Reshaping a minibinder against a Streptomyces ParB N-terminal domain-containing protein

A tryptophan sits between an arginine and a glutamate along one helix of the target, a ParB N-terminal domain-containing protein from Streptomyces. The site around it includes leucines and valines, a loop and a neighbouring helix.

Target sequence: MTTAVERLRADSEAVRIIETFAGRGEIALFSMKELRRIGKHRSLRGQALTHITEMLRARKLEYLPIRLPRNQDHHIVAWRRGTPGTELLERVQWLSREAGSHGAAVRLSDDETVHLYRAALAERDRRA

Starting binder sequence: SLREEILEFLIRFLKKVIKELKKKKGKESRKEREKRARNLKEGVRLSFDYYIADLPEEEKRKYKRKAKELKEKVDRELLG

This is the structural model for those sequences.
Amino acid sequence: MTTAVERLRADSEAVRIIETFAGRGEIALFSMKELRRIGKHRSLRGQALTHITEMLRARKLEYLPIRLPRNQDHHIVAWRRGTPGTELLERVQWLSREAGSHGAAVRLSDDETVHLYRAALAERDRRA
Amino acid sequence: SLREEILEFLIRFLKKVIKELKKKKGKESRKEREKRARNLKEGVRLSFDYYIADLPEEEKRKYKRKAKELKEKVDRELLG
Repeated sequence: MTTAVERLRADSEAVRIIETFAGRGEIALFSMKELRRIGKHRSLRGQALTHITEMLRARKLEYLPIRLPRNQDHHIVAWRRGTPGTELLERVQWLSREAGSHGAAVRLSDDETVHLYRAALAERDRRA
Repeated sequence: SLREEILEFLIRFLKKVIKELKKKKGKESRKEREKRARNLKEGVRLSFDYYIADLPEEEKRKYKRKAKELKEKVDRELLG
């Protein structure tokens, strides 16, 4: 009961926050600390990354890095497929999957992730 | 320009991808390496064609040359 209620509440909060960020541009930067807190986890160990991944996938959000960082001060960039300005994000994601062969061949640093977020925003703004 | 910044990021990222795939060269069959090389070269082509389209001709030539060099590096590092 408590677990089911906790999951429902966390899922509702994740939906609300992600939809709010997406509604304001549909390209969002999240710290892992924020995602941990939304998912009601005390740390990023255990099931936390799996649950966060499921929250993102349930909302049909694409994200980078393709392997979620365990460091709370690191970030992900999230977007909806097809959003104007996200072409670089989608190409980097595709290359990461093609090169990564199931598990981690290519990693994005946090600086690279933030850079990609800012490049996507700049491209979106150029097209607006 | 934004497009040139994006192209320079892609060049750096692709070099990182090639470096990581080279590490797996001895653990993959030649067919697997050929598939990865084809996919990478297609990725280079699609990405560069997209971002160079609106550049002045001099810059377009620069990045076409860099794309060719990357594709040659893919073949050399993964298939050689």

The structures and binding changes described here came from computational prediction, not measurement. Each round edited the baseline, meaning the best design so far. Residues numbered up to 80 below belong to the binder, and those from 87 upward to the target.

Round 1 combined R3->L, L21->I and Y50->K. On the binder's first helix, R3 formed a salt bridge with target E123 and L21 touched A99; on its second, Y50 hydrogen-bonded to E87. If these edits were made, binding would probably be about the same, so the baseline stayed. L3 lost its bridge, I21 still met A99 and K50 paired with E87, suggesting that gains and losses cancelled.

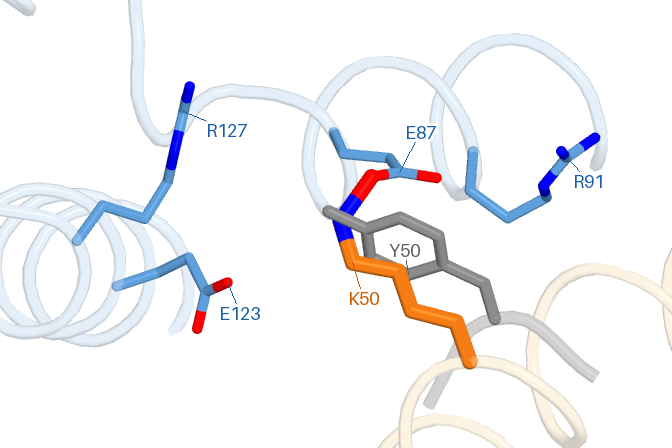
Y50->K, with the old side chain gray, the new one orange and target E87, R91, E123 and R127 blue. Dashes in these pictures mark polar contacts in a single prediction; the text follows the consensus of the predictions, so the two can differ.

Round 2 tried N39->H on the second helix, where the asparagine only grazed target W94 and E98. Predicted affinity was essentially unaltered, and the edit was set aside. H39 hydrogen-bonded to E98, apparently too modest a gain to matter.

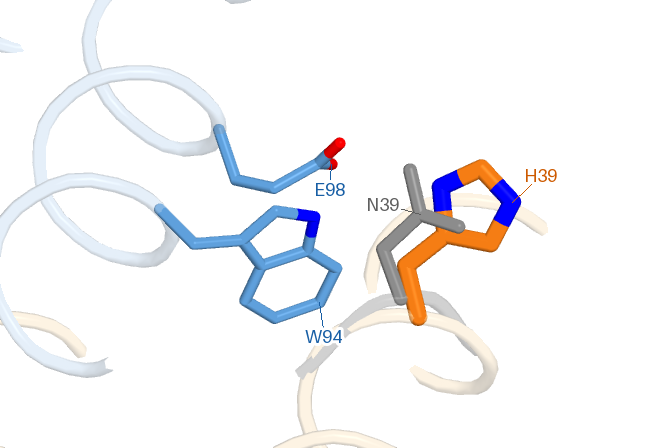
N39->H beside target W94 and E98.

Round 3 made N39->E at the same spot near W94 and E98. The variant was predicted to underperform the baseline. E39 found no stable partner, probably because its negative charge was repelled by target E98.

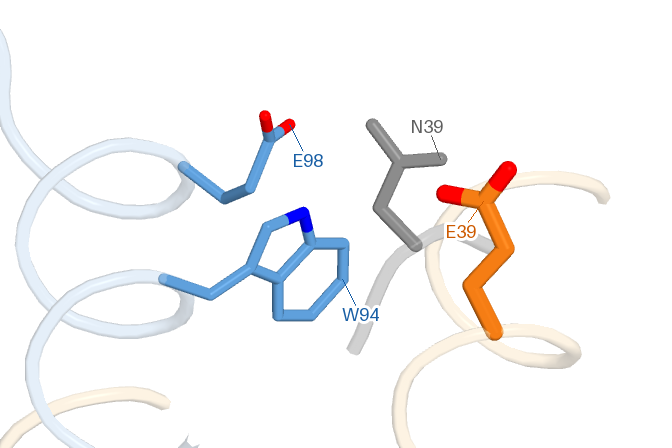
N39->E beside target W94 and E98.

Round 4 brought L2->F, L40->M and Y50->L. L2 lay against target A122 and E123, L40 brushed L95, and Y50 bonded to E87. Together the edits lowered predicted affinity. F2 rested on A119 and A122 and M40 reached L95, but L50 could not hydrogen-bond to E87, and binder Y51 lost its bond to the L88 backbone. The added packing may not have repaid those polar losses.

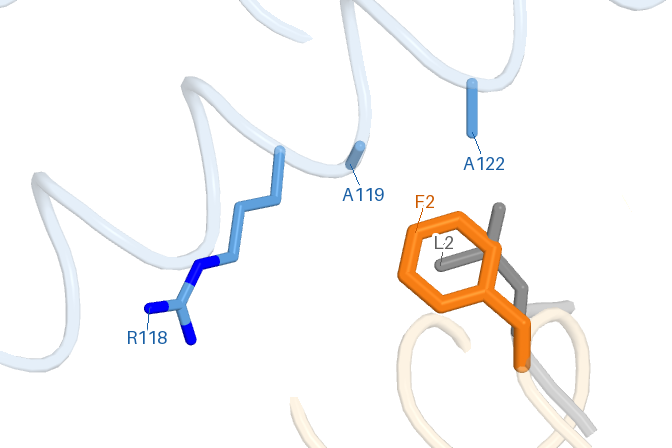
L2->F near target R118, A119 and A122, with the old binder laid onto the new pose.

Round 5 tested L2->D, V17->Y and E20->Y along the first helix. L2 met target A122 and E123, V17 touched A99 and V106, and E20 leaned on V106. With these edits, binding would probably be severely compromised. Both tyrosines kept contact with V106 and Y17 bonded to the A99 backbone, but D2 hardly reached A122 and binder L21 left A99. Lost leucine packing and crowding by the rings were both plausible causes.

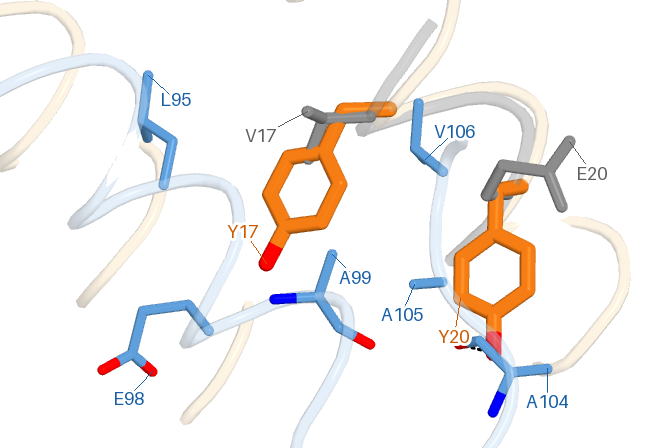
V17->Y and E20->Y near target E98, A99 and V106.

Round 6 made R3->A, F13->L and K16->Q. R3 paired with target E123, while F13 nestled among V92, L95, V106 and L108. K16 touched V106, bonded to the R107 backbone and bridged to E112. Predicted affinity fell sharply. The binder shifted, both salt bridges vanished, and L13 retained only L95. Leucine probably underfilled the ring's hydrophobic pocket, though the lost charges could have mattered as much.

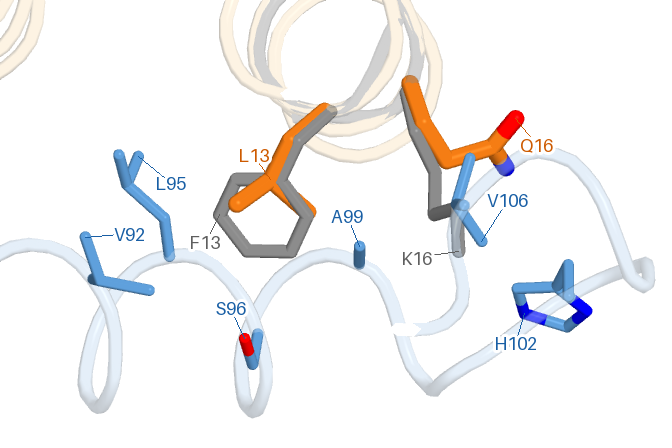
F13->L and K16->Q near target V92, L95, A99 and V106, with the old binder laid onto the new pose.

Round 7 combined L14->D, V17->Y and L46->D. L14 rested on target L95, V17 met A99 and V106, and L46 skimmed R91. The design fell short of the baseline in modelled binding. D14 formed a salt bridge with R91 and Y17 spread onto L95 and E98, while D46 held nothing steadily. Placing a charge beside a hydrophobic patch may have cost more than the bridge returned.

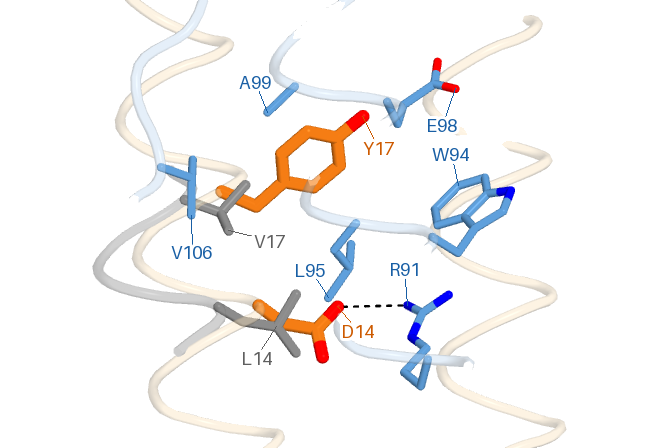
V17->Y and L14->D near target R91, L95, E98, A99 and V106.

Round 8 tried L2->A, L10->I and L14->G. L2 touched target A122 and E123, L10 touched L88, and L14 touched L95. The set greatly lowered computed affinity. I10 still met L88, but A2 and G14 made no lasting contact. Hydrophobic surface was lost, and the flexible glycine may also have loosened the first helix.

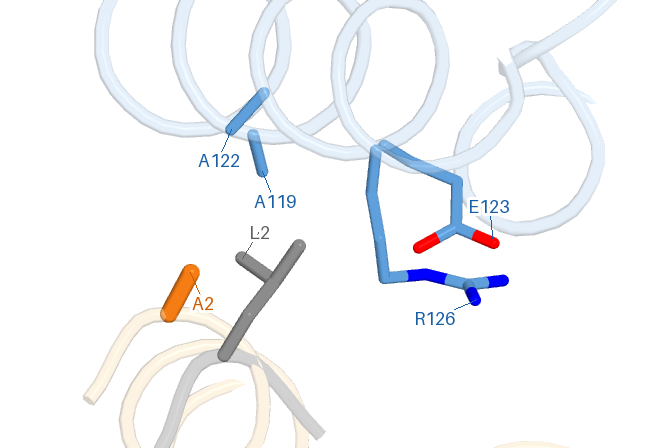
L2->A near target A119, A122, E123 and R126.

Round 9 brought K16->H, K24->S and Y51->L. K16 engaged target V106, R107 and E112, K24 hydrogen-bonded to S101, and Y51 lay against L88 and bonded to its backbone. Were these edits made, binding would probably be much weaker. H16 kept V106, S24 met H102 and L51 kept L88, but their hydrogen bonds and salt bridge were gone. Simple contact seemed a poor substitute for those polar links.

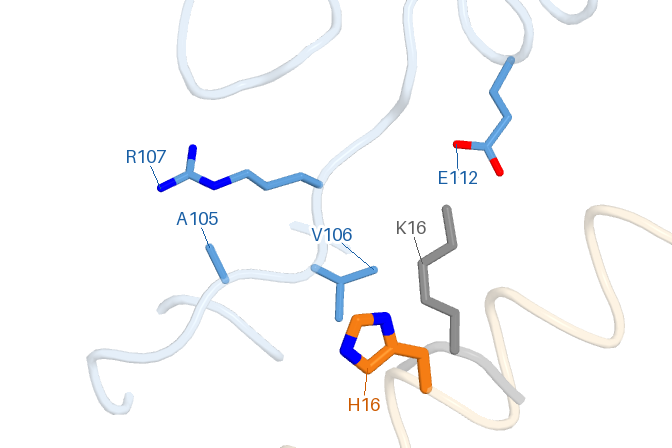
K16->H near target V106, R107 and E112.

Round 10 tested L21->T, where leucine touched target A99. Affinity was predicted to be compromised. T21 still touched A99, so the contacts did not explain the drop. Threonine is more polar than leucine or the isoleucine tried earlier, which may have suited this spot less.

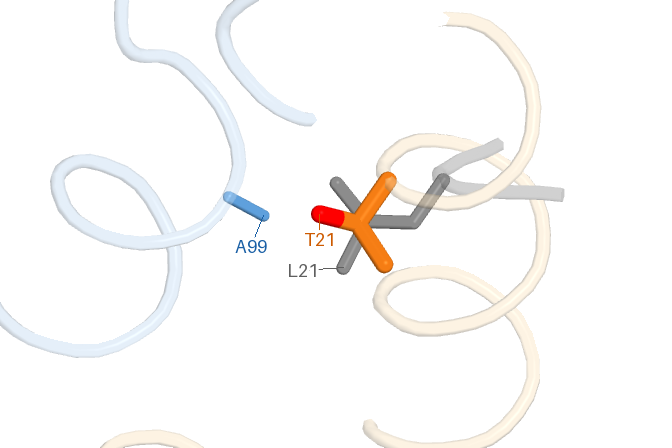
L21->T beside target A99.

Round 11 made L2->F, L10->Q and F13->G. L2 met target A122 and E123, L10 met L88, and F13 filled the pocket between V92, L95, V106 and L108. Predicted binding trailed the baseline by a wide margin. The binder could not be placed reliably, leaving its new contacts unknown. Removing a ring and making a nearby leucine polar plausibly dismantled the hydrophobic face.

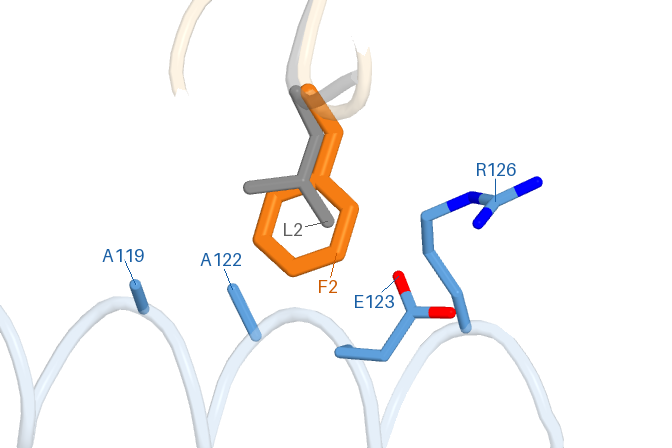
L2->F near target A119, A122, E123 and R126, with the variant laid onto the earlier design's pose.

Round 12 tried F9->Q, replacing a first-helix ring that lay against target E112, H115 and L116. This edit alone cut predicted affinity steeply. Q9 still reached H115 and L116 but lost E112. A flexible, polar amide probably could not cover this surface as a broad nonpolar ring did.

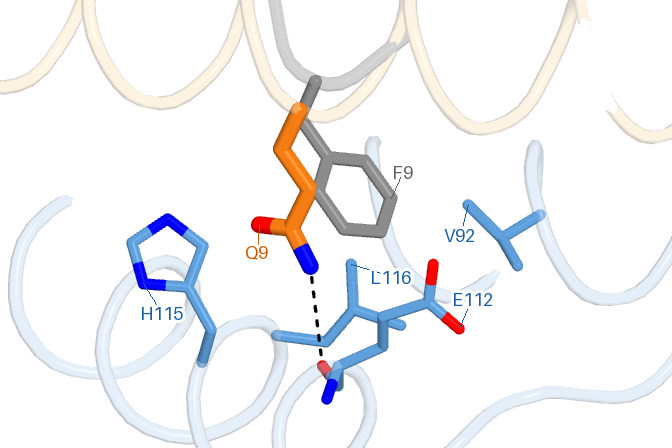
F9->Q among target V92, E112, H115 and L116.

Round 13 tested Y51->V, where the tyrosine touched target L88 and hydrogen-bonded to its backbone. With this edit, binding would probably be compromised. V51 had no consistent contact, and binder R3 lost its bridge to E123. Valine was presumably too short and, like the earlier leucine, lacked the bonding hydroxyl. The starting design was still the baseline.

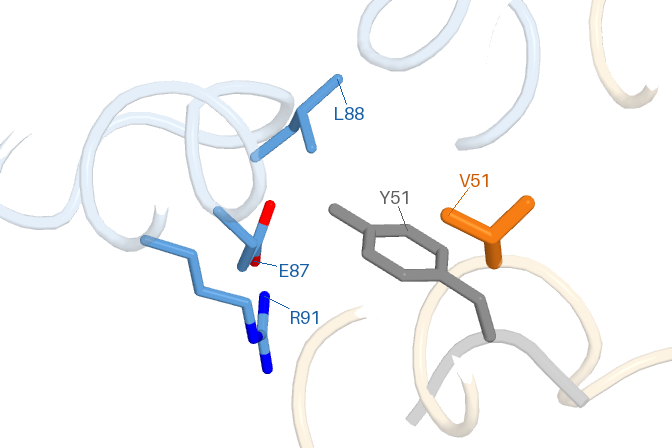
Y51->V near target E87, L88 and R91.

Round 14 made N39->R, at the asparagine that grazed target W94 and E98. Predicted affinity improved, and the edit was carried into a new baseline. R39 lay along both residues and formed a salt bridge with E98. Reach and positive charge likely explained the gain, since histidine had changed little here and glutamate had done harm.

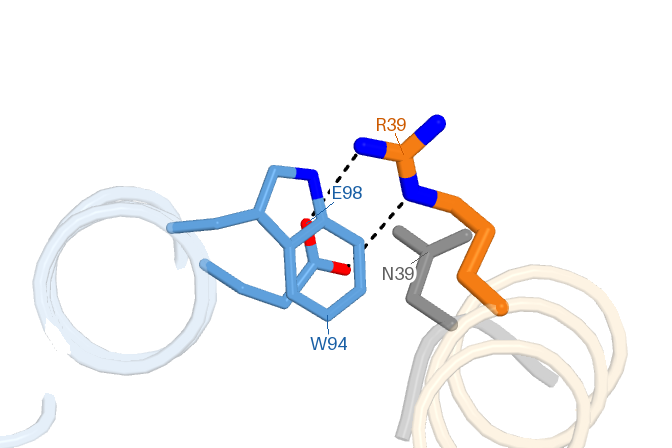
N39->R beside target W94 and E98.

Round 15 combined I6->F, L14->S and V17->W, at first-helix residues touching target L88, L95 and V106 respectively. The variant was predicted to perform far below the baseline. F6 kept L88 and W17 spread over L95, E98, A99 and V106, but S14 lost its contact. Binder L10, L21 and R39 also parted from L88, A99 and W94, suggesting that the redistributed bulk disturbed the fit.

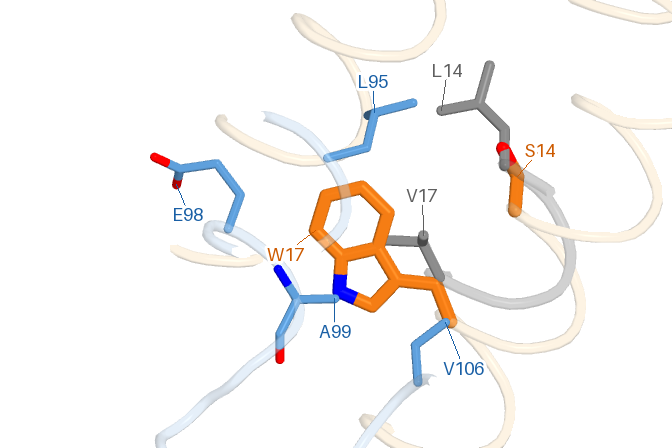
V17->W and L14->S near target L95, E98, A99 and V106.

Round 16 brought L2->Y, R3->I and S47->R. L2 met target A122 and E123, R3 bridged to E123, and S47 on the second helix hydrogen-bonded to R91. The combination strongly lowered expected affinity. Y2 retained only A122, I3 had no steady partner, and R47 pressed against R91 without the bond. Adjacent positive charges and the lost polar links may all have contributed.

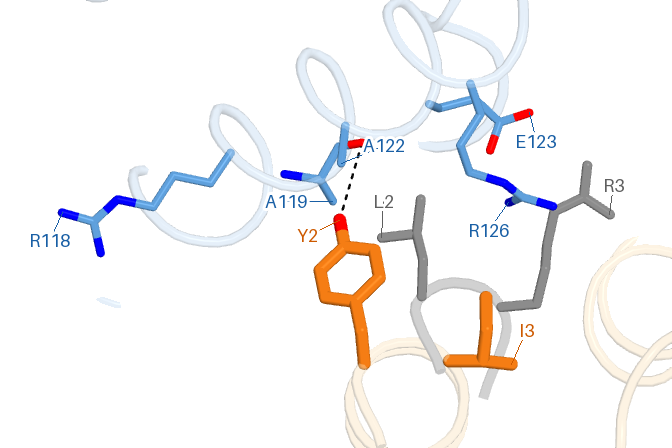
L2->Y and R3->I near target A122, E123 and R126.

Round 17 tried L2->N, V17->W and R39->P. L2 touched target A122 and E123, V17 touched V106, and R39 held W94 and E98. If these edits were made, binding would probably be little changed, and they were not kept. N2 made only glancing contacts and P39 met H102 instead, while W17 covered L95, E98, A99, A104 and V106. That coverage may have offset the lost salt bridge; tryptophan here was evidently tolerable in some company.

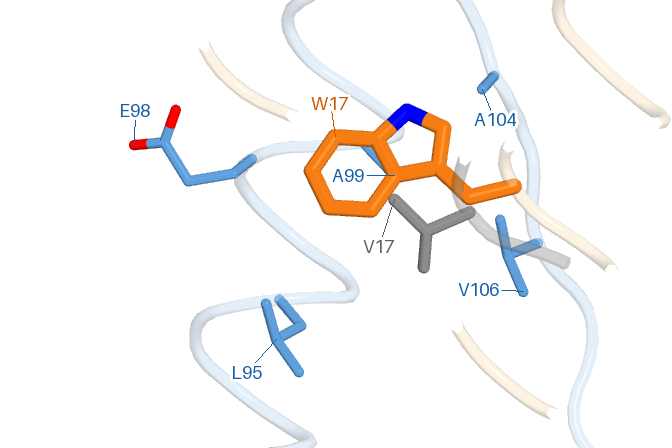
V17->W among target L95, E98, A99, A104 and V106.

Round 18 tested R3->H, E28->Q and G43->H. R3 bridged to target E123 but sat near the like-charged R126; E28, in the binder's loop, skimmed H102; and G43, on the second helix, scarcely reached R91. Computed affinity improved, and all three edits joined the baseline. H3 hydrogen-bonded to E123 and R126, and Q28 settled against H102. H43 bonded to the R91 backbone while touching R91, W94 and L95. Relieved repulsion and a filled gap were likely reasons, though no edit was tested alone.

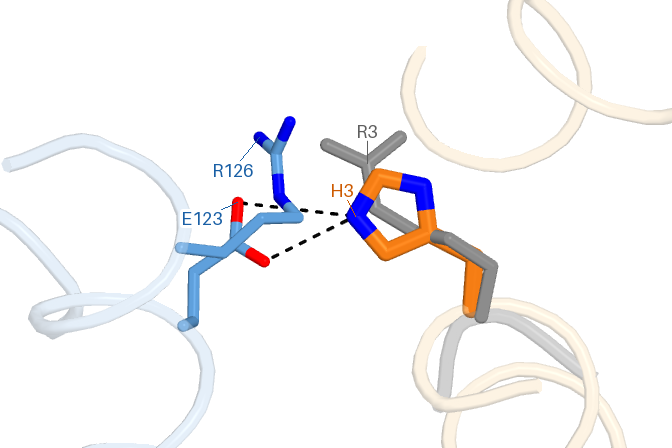
R3->H beside target E123 and R126.

Round 19 made I6->V, where isoleucine rested on target L88. The variant was predicted to underperform the baseline badly and was dropped. V6 still touched L88, but binder H43 lost L95, L2 lost E123 and Y51 lost its backbone bond. Removing one methyl group may have changed how both helices sat, although the local contact did not explain so large an effect.

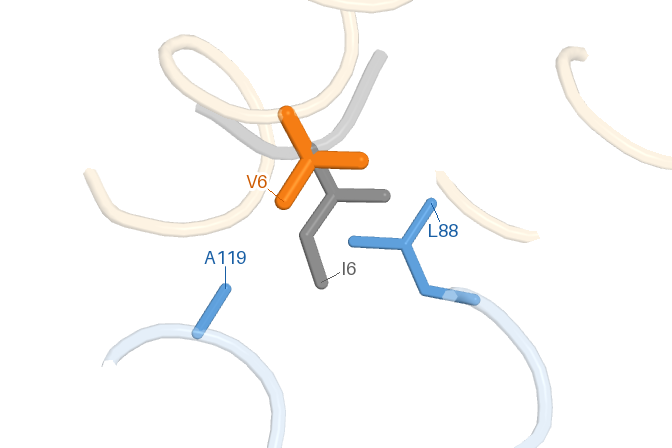
I6->V near target L88 and A119.

The best design came from round 18 and carried R3->H, E28->Q, N39->R and G43->H. Its interface was modelled with confidence, and its predicted binding was far better than that of the start.

Final binder sequence: SLHEEILEFLIRFLKKVIKELKKKKGKQSRKEREKRARRLKEHVRLSFDYYIADLPEEEKRKYKRKAKELKEKVDRELLG

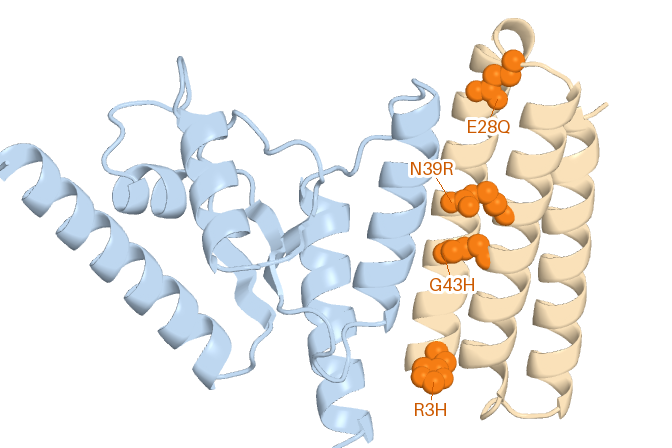
The final complex, with the target pale blue, the binder pale orange and side chains that differ from the start as orange spheres.

The predictions favored a hydrophobic face on the binder's first helix: I6 and L10 against target L88, F9 against H115 and L116, F13 in the pocket around V92 and V106, L14 on L95, and L21 on A99. Single edits supported isoleucine at 6, the ring at 9 and a nonpolar side chain at 21, while evidence for the others came from combinations.

Around that face, they favored well-matched polar partners, most clearly arginine at 39 for target W94 and E98, and tyrosine at 51 for the L88 backbone. Grouped edits also pointed to lysine at 16 for R107 and E112, and to histidines at 3 and 43 together with glutamine at 28. They disfavored an acid facing E98, smaller or more polar residues in the middle of the hydrophobic face and, less certainly, an arginine facing R91. Large rings at 17 added contacts but never appeared in a design with better predicted binding, so extra bulk was no safe trade for the existing fit.